The site on this Staphylococcus protein, a member of the staphylococcal accessory regulator family, poses a mixed chemical problem. Its helices, strands and loops place aromatic and aliphatic side chains among acidic and basic ones, so a binder must cover nonpolar surface without stranding charges. The binder here is a nanobody of 121 residues.

Target sequence: MKLEEALIVSNEVRKAIKRKSKLSAFDYYVWSELISIYIEQDSVIYIKSFVEGISQKTKIDKMKVVTSLKKLDYIGFIHKHKSDIDERKVYLSVDKKQYELFKDLSQSVTEQLKKLH

Starting nanobody: QVQLQESGGGLVQAGGSLRLSCAASGTSISPYTMGWYRQAPGKEREFVAAINSLDRTKYADSVKGRFTISRDNAKNTVYLQMNSLKPEDTAVYYCAVRLGLSGNLGDVDYWGQGTQVTVSS

Structure prediction before any mutation:
Amino acid sequence: MKLEEALIVSNEVRKAIKRKSKLSAFDYYVWSELISIYIEQDSVIYIKSFVEGISQKTKIDKMKVVTSLKKLDYIGFIHKHKSDIDERKVYLSVDKKQYELFKDLSQSVTEQLKKLH
Amino acid sequence: QVQLQESGGGLVQAGGSLRLSCAASGTSISPYTMGWYRQAPGKEREFVAAINSLDRTKYADSVKGRFTISRDNAKNTVYLQMNSLKPEDTAVYYCAVRLGLSGNLGDVDYWGQGTQVTVSS
Repeated sequence: MKLEEALIVSNEVRKAIKRKSKLSAFDYYVWSELISIYIEQDSVIYIKSFVEGISQKTKIDKMKVVTSLKKLDYIGFIHKHKSDIDERKVYLSVDKKQYELFKDLSQSVTEQLKKLH
Repeated sequence: QVQLQESGGGLVQAGGSLRLSCAASGTSISPYTMGWYRQAPGKEREFVAAINSLDRTKYADSVKGRFTISRDNAKNTVYLQMNSLKPEDTAVYYCAVRLGLSGNLGDVDYWGQGTQVTVSS
């Protein structure tokens, strides 16, 4: 794939995500990463560990990841929980309605991108 | 705050079945991972089963194939179906809210009061 074709595709992906979800591409990425981890891992997902992992993988500042998670929680796309056993521990989860919403939006974005052939 | 009330315990013959229920109040269980633990006399409390918000489950090796954890979010209730019961299953069974699916005791956020299960030979 040529660079200019990749840039066009990238822009169309960004537009589709924004249109369907009102999220930036980065917010959508953070959301998709959390869901992927949540469906596959048994361990608790602490916000601090998740933020560190995303920041290391993407080289994007931790604060931008934290801001993205706050937005996702505020709009009801994920759950942030404060632990009663240690109030400094914040952990993350995804319920069935949120998972189904992600699957529906992901499918909608994918279908829109297929039409760009 | 979450309140957990277990029921369904009792005396049963070996090979028999029981179904435990854990009714939660104070919040919806739908976003949480729920679990069952048990404690026999003179032993440490041990993990039995857990179910997360997406219905993924994990079981202790000692109960796999015999016990089934389930949840009904509309009734705000978690169940433990116990089949093919053995005398070594005798214990107080506790419902719990967990931080994740791992059986680590340090990841239990809330405990219920417990219900006695006694399996006679």

Every structure and every effect on binding comes from a computational model, not from measurement. Numbering is sequential along each chain and follows no antibody scheme. Each mutant is built on and compared with the template, the best design up to that point. Substitutions are always in the nanobody.

## Mutant 1: L54F and D55S

In CDR2, Leu54 rests against target Tyr38, Asp95, Lys96 and Tyr99, while Asp55 forms a salt bridge with that lysine. The pair is predicted to be strongly deleterious, and the model finds no reliable binding pose. Serine cannot supply the charge, and phenylalanine may fit poorly in the space leucine fills.

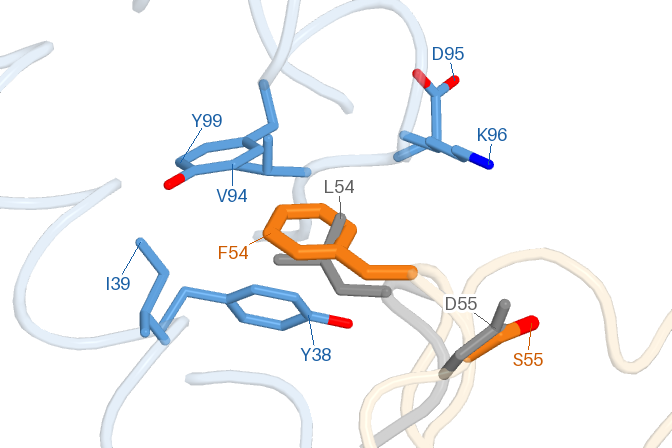
L54F and D55S near target Tyr38, Lys96 and Tyr99, with old side chains in gray, new ones in orange and target residues in blue. Only one of the repeated predictions is pictured each time, with dashes for its possible hydrogen bonds; the text counts only contacts that most of the models share.

## Mutant 2: G106I and D107N

In CDR3, Gly106 grazes target Ile85, and Asp107 grazes target Val44 and Tyr46. The modelled interaction gets much weaker, with no dependable pose. Such light contacts do not explain the loss, though the loop may need glycine's flexibility.

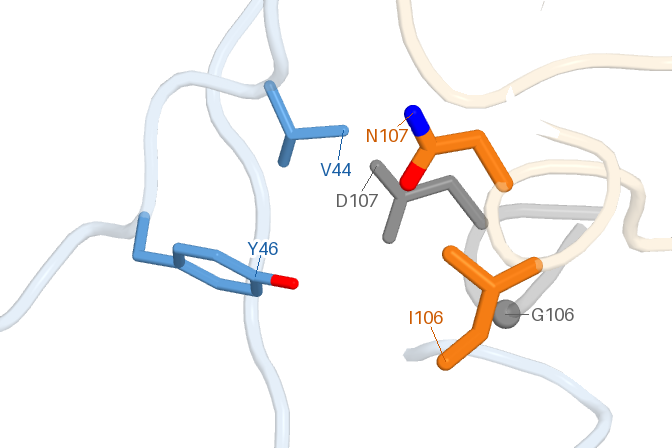
G106I and D107N, shown with target Val44 and Tyr46.

## Mutant 3: G100Q and V108A

These CDR3 residues are also peripheral, Gly100 brushing target Asp42 and Val44, and Val108 brushing target Ile85. A large predicted loss follows, and the nanobody cannot be placed with confidence. A side chain at position 100 may crowd the loop, or trimming valine may loosen it.

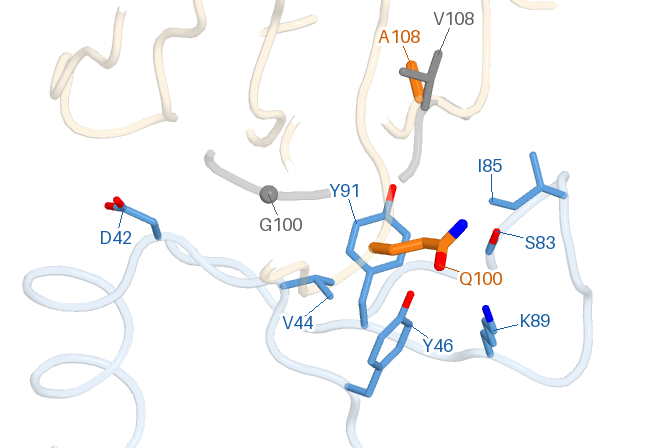
G100Q and V108A overlaid on the template's pose, near target Asp42, Val44 and Ile85.

## Mutant 4: S53A and L54T

Ser53 in CDR2 hydrogen-bonds to target Tyr38 and the backbone of Val94, and touches Asp95; Leu54 fills the adjoining patch. The substitutions are predicted to weaken binding sharply, leaving the pose unresolved. Alanine lacks the bonding hydroxyl and threonine offers less nonpolar surface than leucine, so either could be responsible.

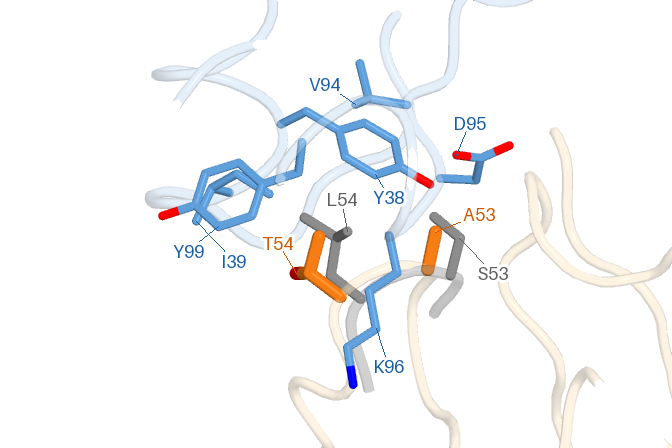
S53A and L54T among target Tyr38, Val94, Asp95, Lys96 and Tyr99.

## Mutant 5: L101K and S102K

Leu101 and Ser102 in CDR3 both form backbone hydrogen bonds with the backbone of target Asp42, and the leucine also lies against that residue. The double lysine is predicted to be highly deleterious, and no credible pose emerges. Positive charge might seem suited to an aspartate, but these bonds depend on loop shape, which adjacent lysines may disturb.

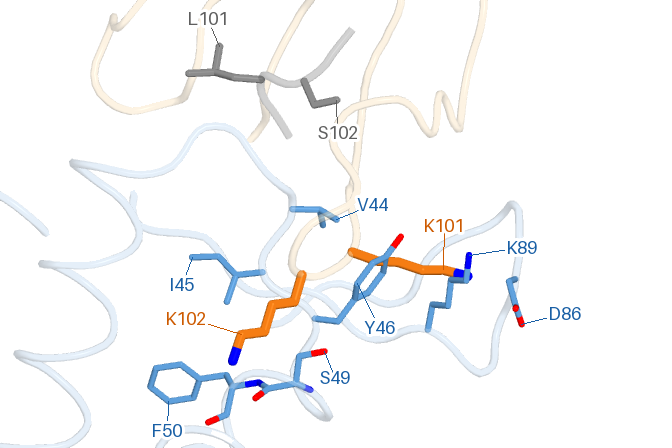
L101K and S102K overlaid on the template's pose, near target Val44, Tyr46 and Asp86.

## Mutant 6: P31L and D109P

Pro31 in CDR1 contacts target His79 and His81, and its backbone bonds to Ser93. Asp109 in CDR3 hydrogen-bonds to target Ser83 and the backbone of Asp84 and Ile85. Predicted binding falls steeply, without a trustworthy pose. Proline cannot reproduce aspartate's side-chain bonds, and removing one proline while adding another may reshape both loops.

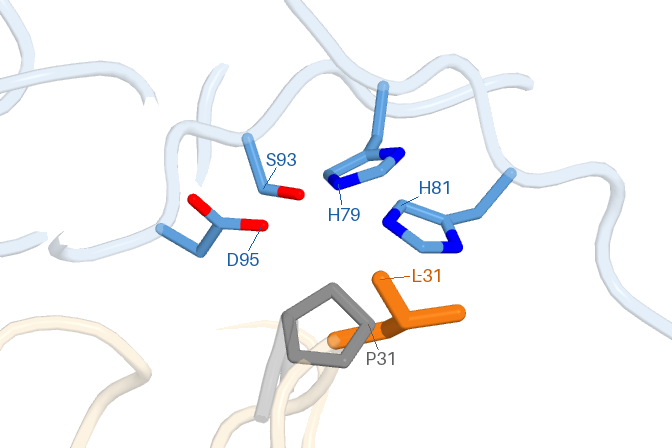
P31L beside target His79, His81 and Ser93.

## Mutant 7: L54N and D107R

This mutant replaces Leu54, which sits against target Tyr38 and Tyr99, and Asp107, at the fringe of target Val44 and Tyr46. The modelled interaction becomes far weaker and its geometry uncertain. Asparagine is close to leucine in size but polar, which probably suits the tyrosine patch poorly; the charge reversal may also contribute.

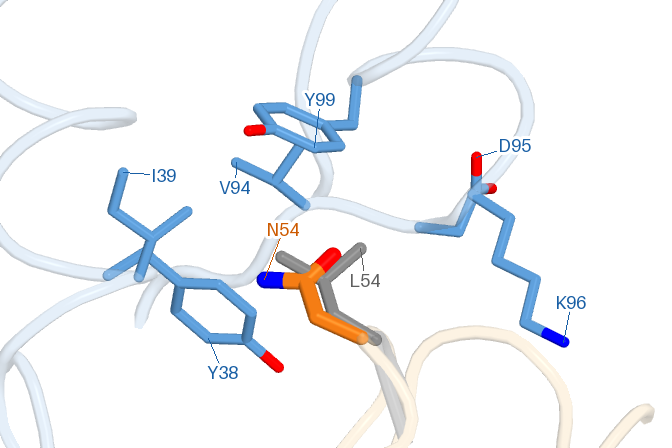
L54N overlaid on the template's pose, near target Tyr38, Lys96 and Tyr99.

## Mutant 8: D109E and Y110E

Asp109 bonds to the target's Ser83–Ile85 loop despite lying near the like charge of Asp84. Its CDR3 neighbour Tyr110 touches and hydrogen-bonds to that same aspartate. The pair is predicted to be beneficial and becomes the template.

Glu109 keeps the bonds to target Ser83 and the Asp84 backbone, loses the one to Ile85, and lies against all three residues. Nanobody Ser102 also gains contact with target Asp42. Glu110 gives up the tyrosine's contacts and adds another negative charge near Asp84. The longer reach at position 109 may outweigh that repulsion, but the contacts do not fully explain the gain.

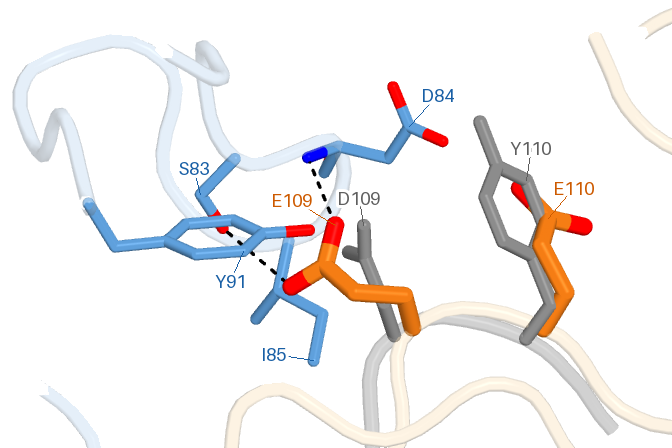
D109E and Y110E beside target Ser83, Asp84, Ile85 and Tyr91.

## Mutant 9: L101F and D107Y

Leu101 sits on target Asp42 and pairs with its backbone, while Asp107 only skims target Tyr46. The two aromatics bring a large predicted loss, and no convincing pose is found. The added bulk may keep CDR3 from approaching closely enough for backbone pairing.

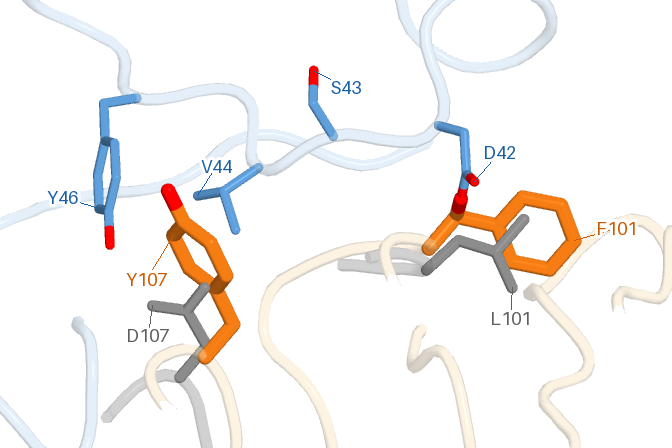
L101F and D107Y near target Asp42, Ser43, Val44 and Tyr46.

## Mutant 10: R56K and L99M

Arg56 in CDR2 forms a salt bridge with target Asp42 and a hydrogen bond to the Ile39 backbone. Leu99 in CDR3 rests on target Val44, Tyr46 and Tyr91. The modelled interaction gets stronger, and both substitutions are carried forward.

Lys56 preserves both polar interactions, and Met99 extends the leucine's contacts to target Ile85. Nanobody Glu109 shifts its packing from target Asp84 and Ile85 to Tyr91. A flexible, unbranched side chain plausibly fills this hydrophobic patch better, although methionine's effect cannot be separated from lysine's.

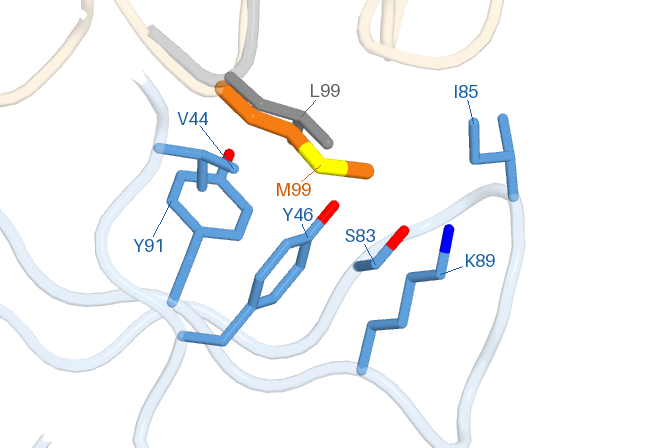
L99M among target Val44, Tyr46, Ile85 and Tyr91.

## Mutant 11: P31S and K56Y

Pro31 lies against target His79 and His81, and Lys56 engages target Asp42 and the Ile39 backbone. This combination is predicted to weaken binding and is not kept. Ser31 retains the contacts with His79 and Ser93 and trades packing on His81 for a backbone hydrogen bond. Tyr56 merely rests on Ile39, so the lost salt bridge and hydrogen bond are the likelier cause.

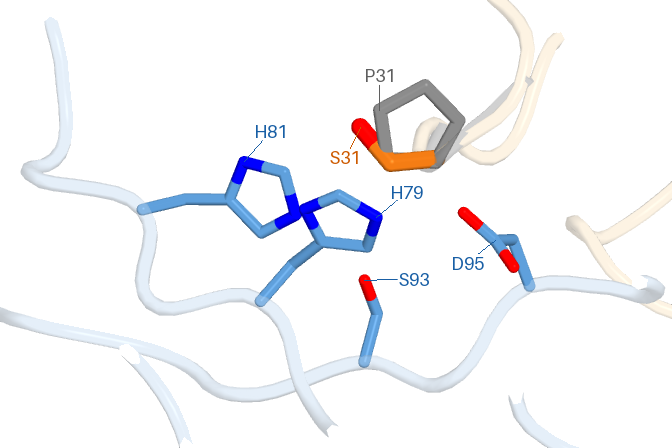
P31S beside target His79, His81 and Ser93.

## Mutant 12: L54F and L101P

Leu54 occupies the patch around target Tyr38 and Tyr99, and Leu101 pairs with the backbone of target Asp42. The predicted effect is severely deleterious, with no settled pose. Proline lacks an amide hydrogen and restricts the backbone, which may disrupt that pairing. Phenylalanine again arrives with a second change, so its own cost remains unknown.

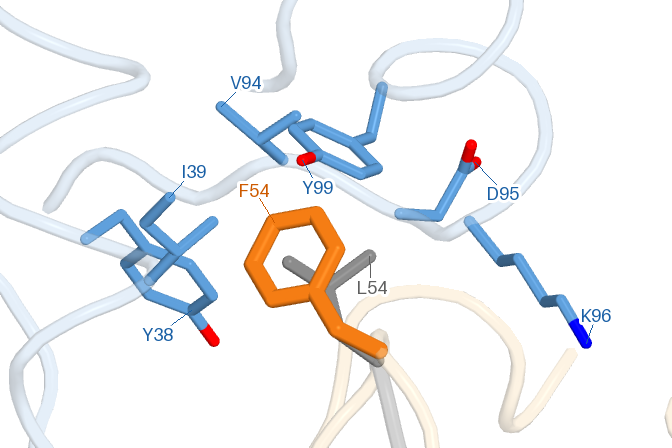
L54F among target Tyr38, Asp95, Lys96 and Tyr99.

## Mutant 13: S102V and D107Q

In the template, Ser102 pairs backbone to backbone with target Asp42 and makes further hydrogen bonds to the main chain of Asp42 and Ser43. Asp107 hardly reaches target Tyr46. The substitutions are predicted to strengthen binding, and this mutant becomes the template.

Val102 loses the extra bonds but keeps the backbone pairing and rests on both target residues. Gln107 hydrogen-bonds to Tyr46, and nanobody Glu109 regains contact with target Asp84. The serine hydroxyl thus appears dispensable, while glutamine may have a useful reach and shape, though neither is tested alone.

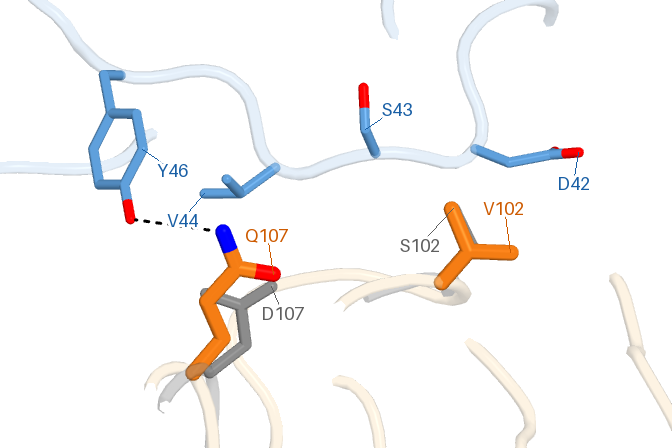
S102V and D107Q near target Asp42, Ser43, Val44 and Tyr46.

## Mutant 14: V108A and E109L

Val108 lightly touches target Ile85. Glu109 hydrogen-bonds to target Ser83, Tyr91 and the backbone of Asp84, close to that residue's charge. The result is a predicted loss, so the template stands.

Ala108 makes no stable contact, and Leu109 touches only Tyr91. Nanobody Met99 also loses target Tyr46 and Ile85, and Gln107 loses its hydrogen bond. Glutamate's bonds seem to be worth more than relief from charge repulsion, although the alanine may help unsettle the loop.

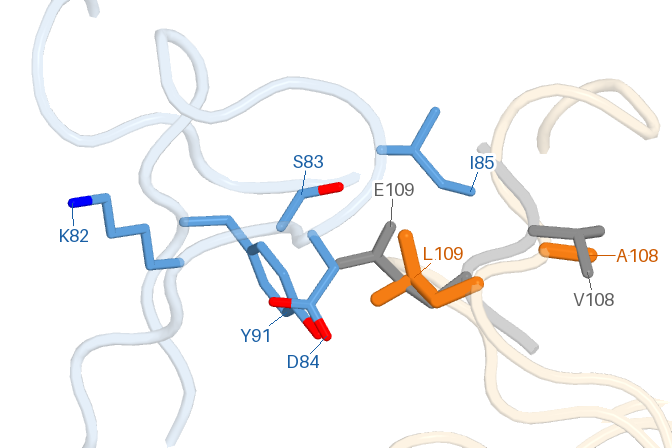
V108A and E109L near target Ser83, Asp84, Ile85 and Tyr91.

## Mutant 15: L54Q and K56P

Both positions are in CDR2, where Leu54 meets the target's tyrosine patch and Lys56 bridges to target Asp42. The modelled interaction gets much weaker, and no pose is well supported. Glutamine brings polarity to the patch, while proline removes the charge and may distort the loop.

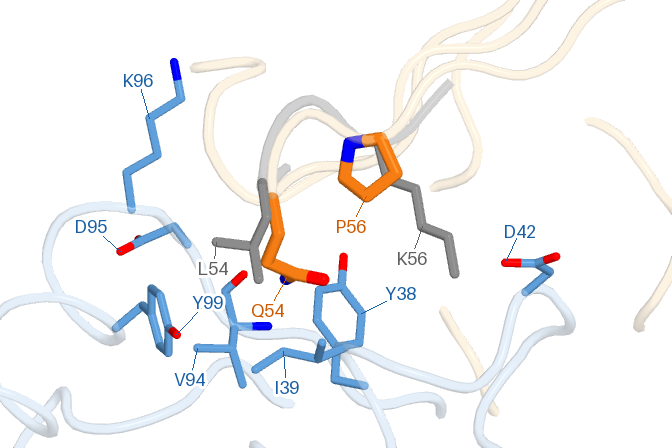
L54Q and K56P overlaid on the template's pose, near target Tyr38, Ile39, Asp42 and Tyr99.

## Mutant 16: L54Y and E110P

Leu54 contacts target Tyr38, Asp95, Lys96 and Tyr99, whereas Glu110 only places its charge near target Asp84. The pair is predicted to be strongly deleterious, and the model cannot position the nanobody reliably. Any relief of repulsion is apparently outweighed by an oversized ring at position 54, a constrained backbone at 110, or both.

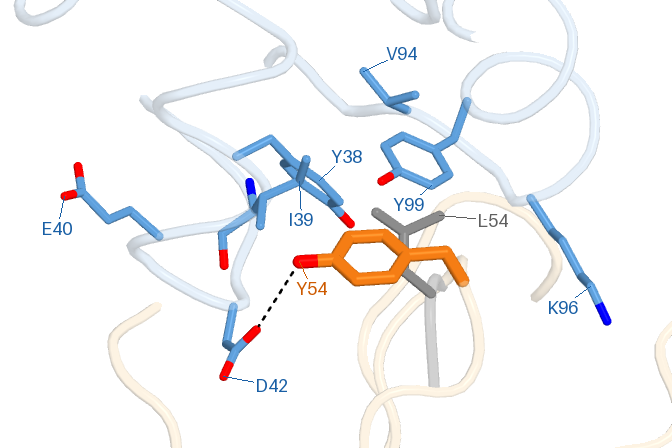
L54Y near target Tyr38, Lys96 and Tyr99.

## Mutant 17: Y32I and V108G

Tyr32 in CDR1 rests on target His81, and Val108 grazes target Ile85. The predicted loss is large. Neither new residue holds a steady contact with the target. Nanobody Glu109 gains contact with target Ile85 but loses its bond to Tyr91, Met99 loses Ile85, and Gln107 loses its bond to Tyr46. Isoleucine probably cannot replace the ring against histidine, and glycine may loosen CDR3.

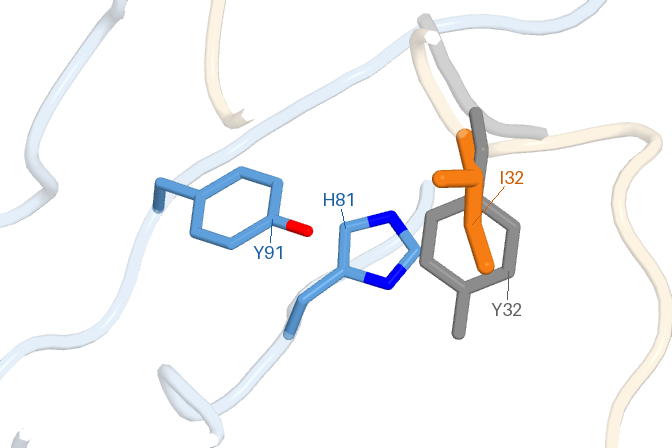
Y32I, shown with target His81 and Tyr91.

## The resulting design

Mutant 13 is the best design overall. It carries R56K, L99M, S102V, D107Q, D109E and Y110E, has a confidently modelled interface, and is predicted to bind far better than the starting nanobody.

Final nanobody: QVQLQESGGGLVQAGGSLRLSCAASGTSISPYTMGWYRQAPGKEREFVAAINSLDKTKYADSVKGRFTISRDNAKNTVYLQMNSLKPEDTAVYYCAVRMGLVGNLGQVEEWGQGTQVTVSS

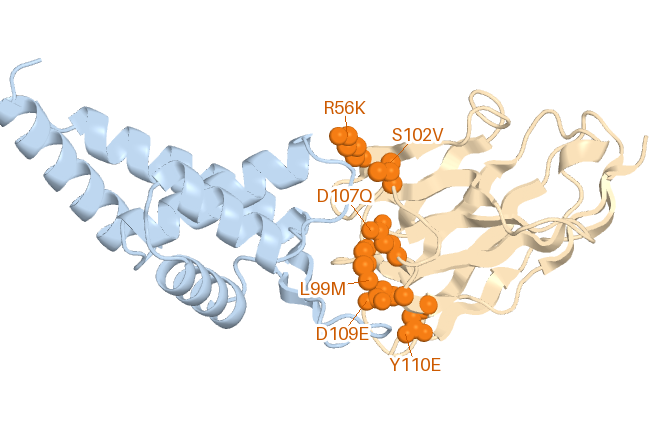
The final complex, with the target in pale blue, the nanobody in pale orange and side chains that differ from the start as orange spheres.

## What the target asks of a binder

Because every mutant carries two substitutions, preferences at single positions are inferences. In CDR2, the predictions favor a hydroxyl at position 53 for target Tyr38 and Val94, leucine at 54 for the tyrosine patch, and an acid at 55 for target Lys96. Positive charges at 56 and 58 pair with target Asp42. In CDR1, Pro31 and Tyr32 cover target His79 and His81.

In CDR3, the predictions favor a flexible hydrophobic side chain at 99 for target Val44, Tyr46, Ile85 and Tyr91, and a backbone at 101 and 102 that pairs with target Asp42, as it does with leucine and valine. Glutamine at 107 suits target Tyr46, and glutamate at 109 suits target Ser83 and Tyr91 despite the nearby Asp84.

The predictions disfavor replacing Leu54 or Leu101, removing the charge at 56, and introducing prolines into the binding loops. They also argue against shrinking Val108 or enlarging Gly100 and Gly106, which make little contact with the target but may hold CDR3 in shape.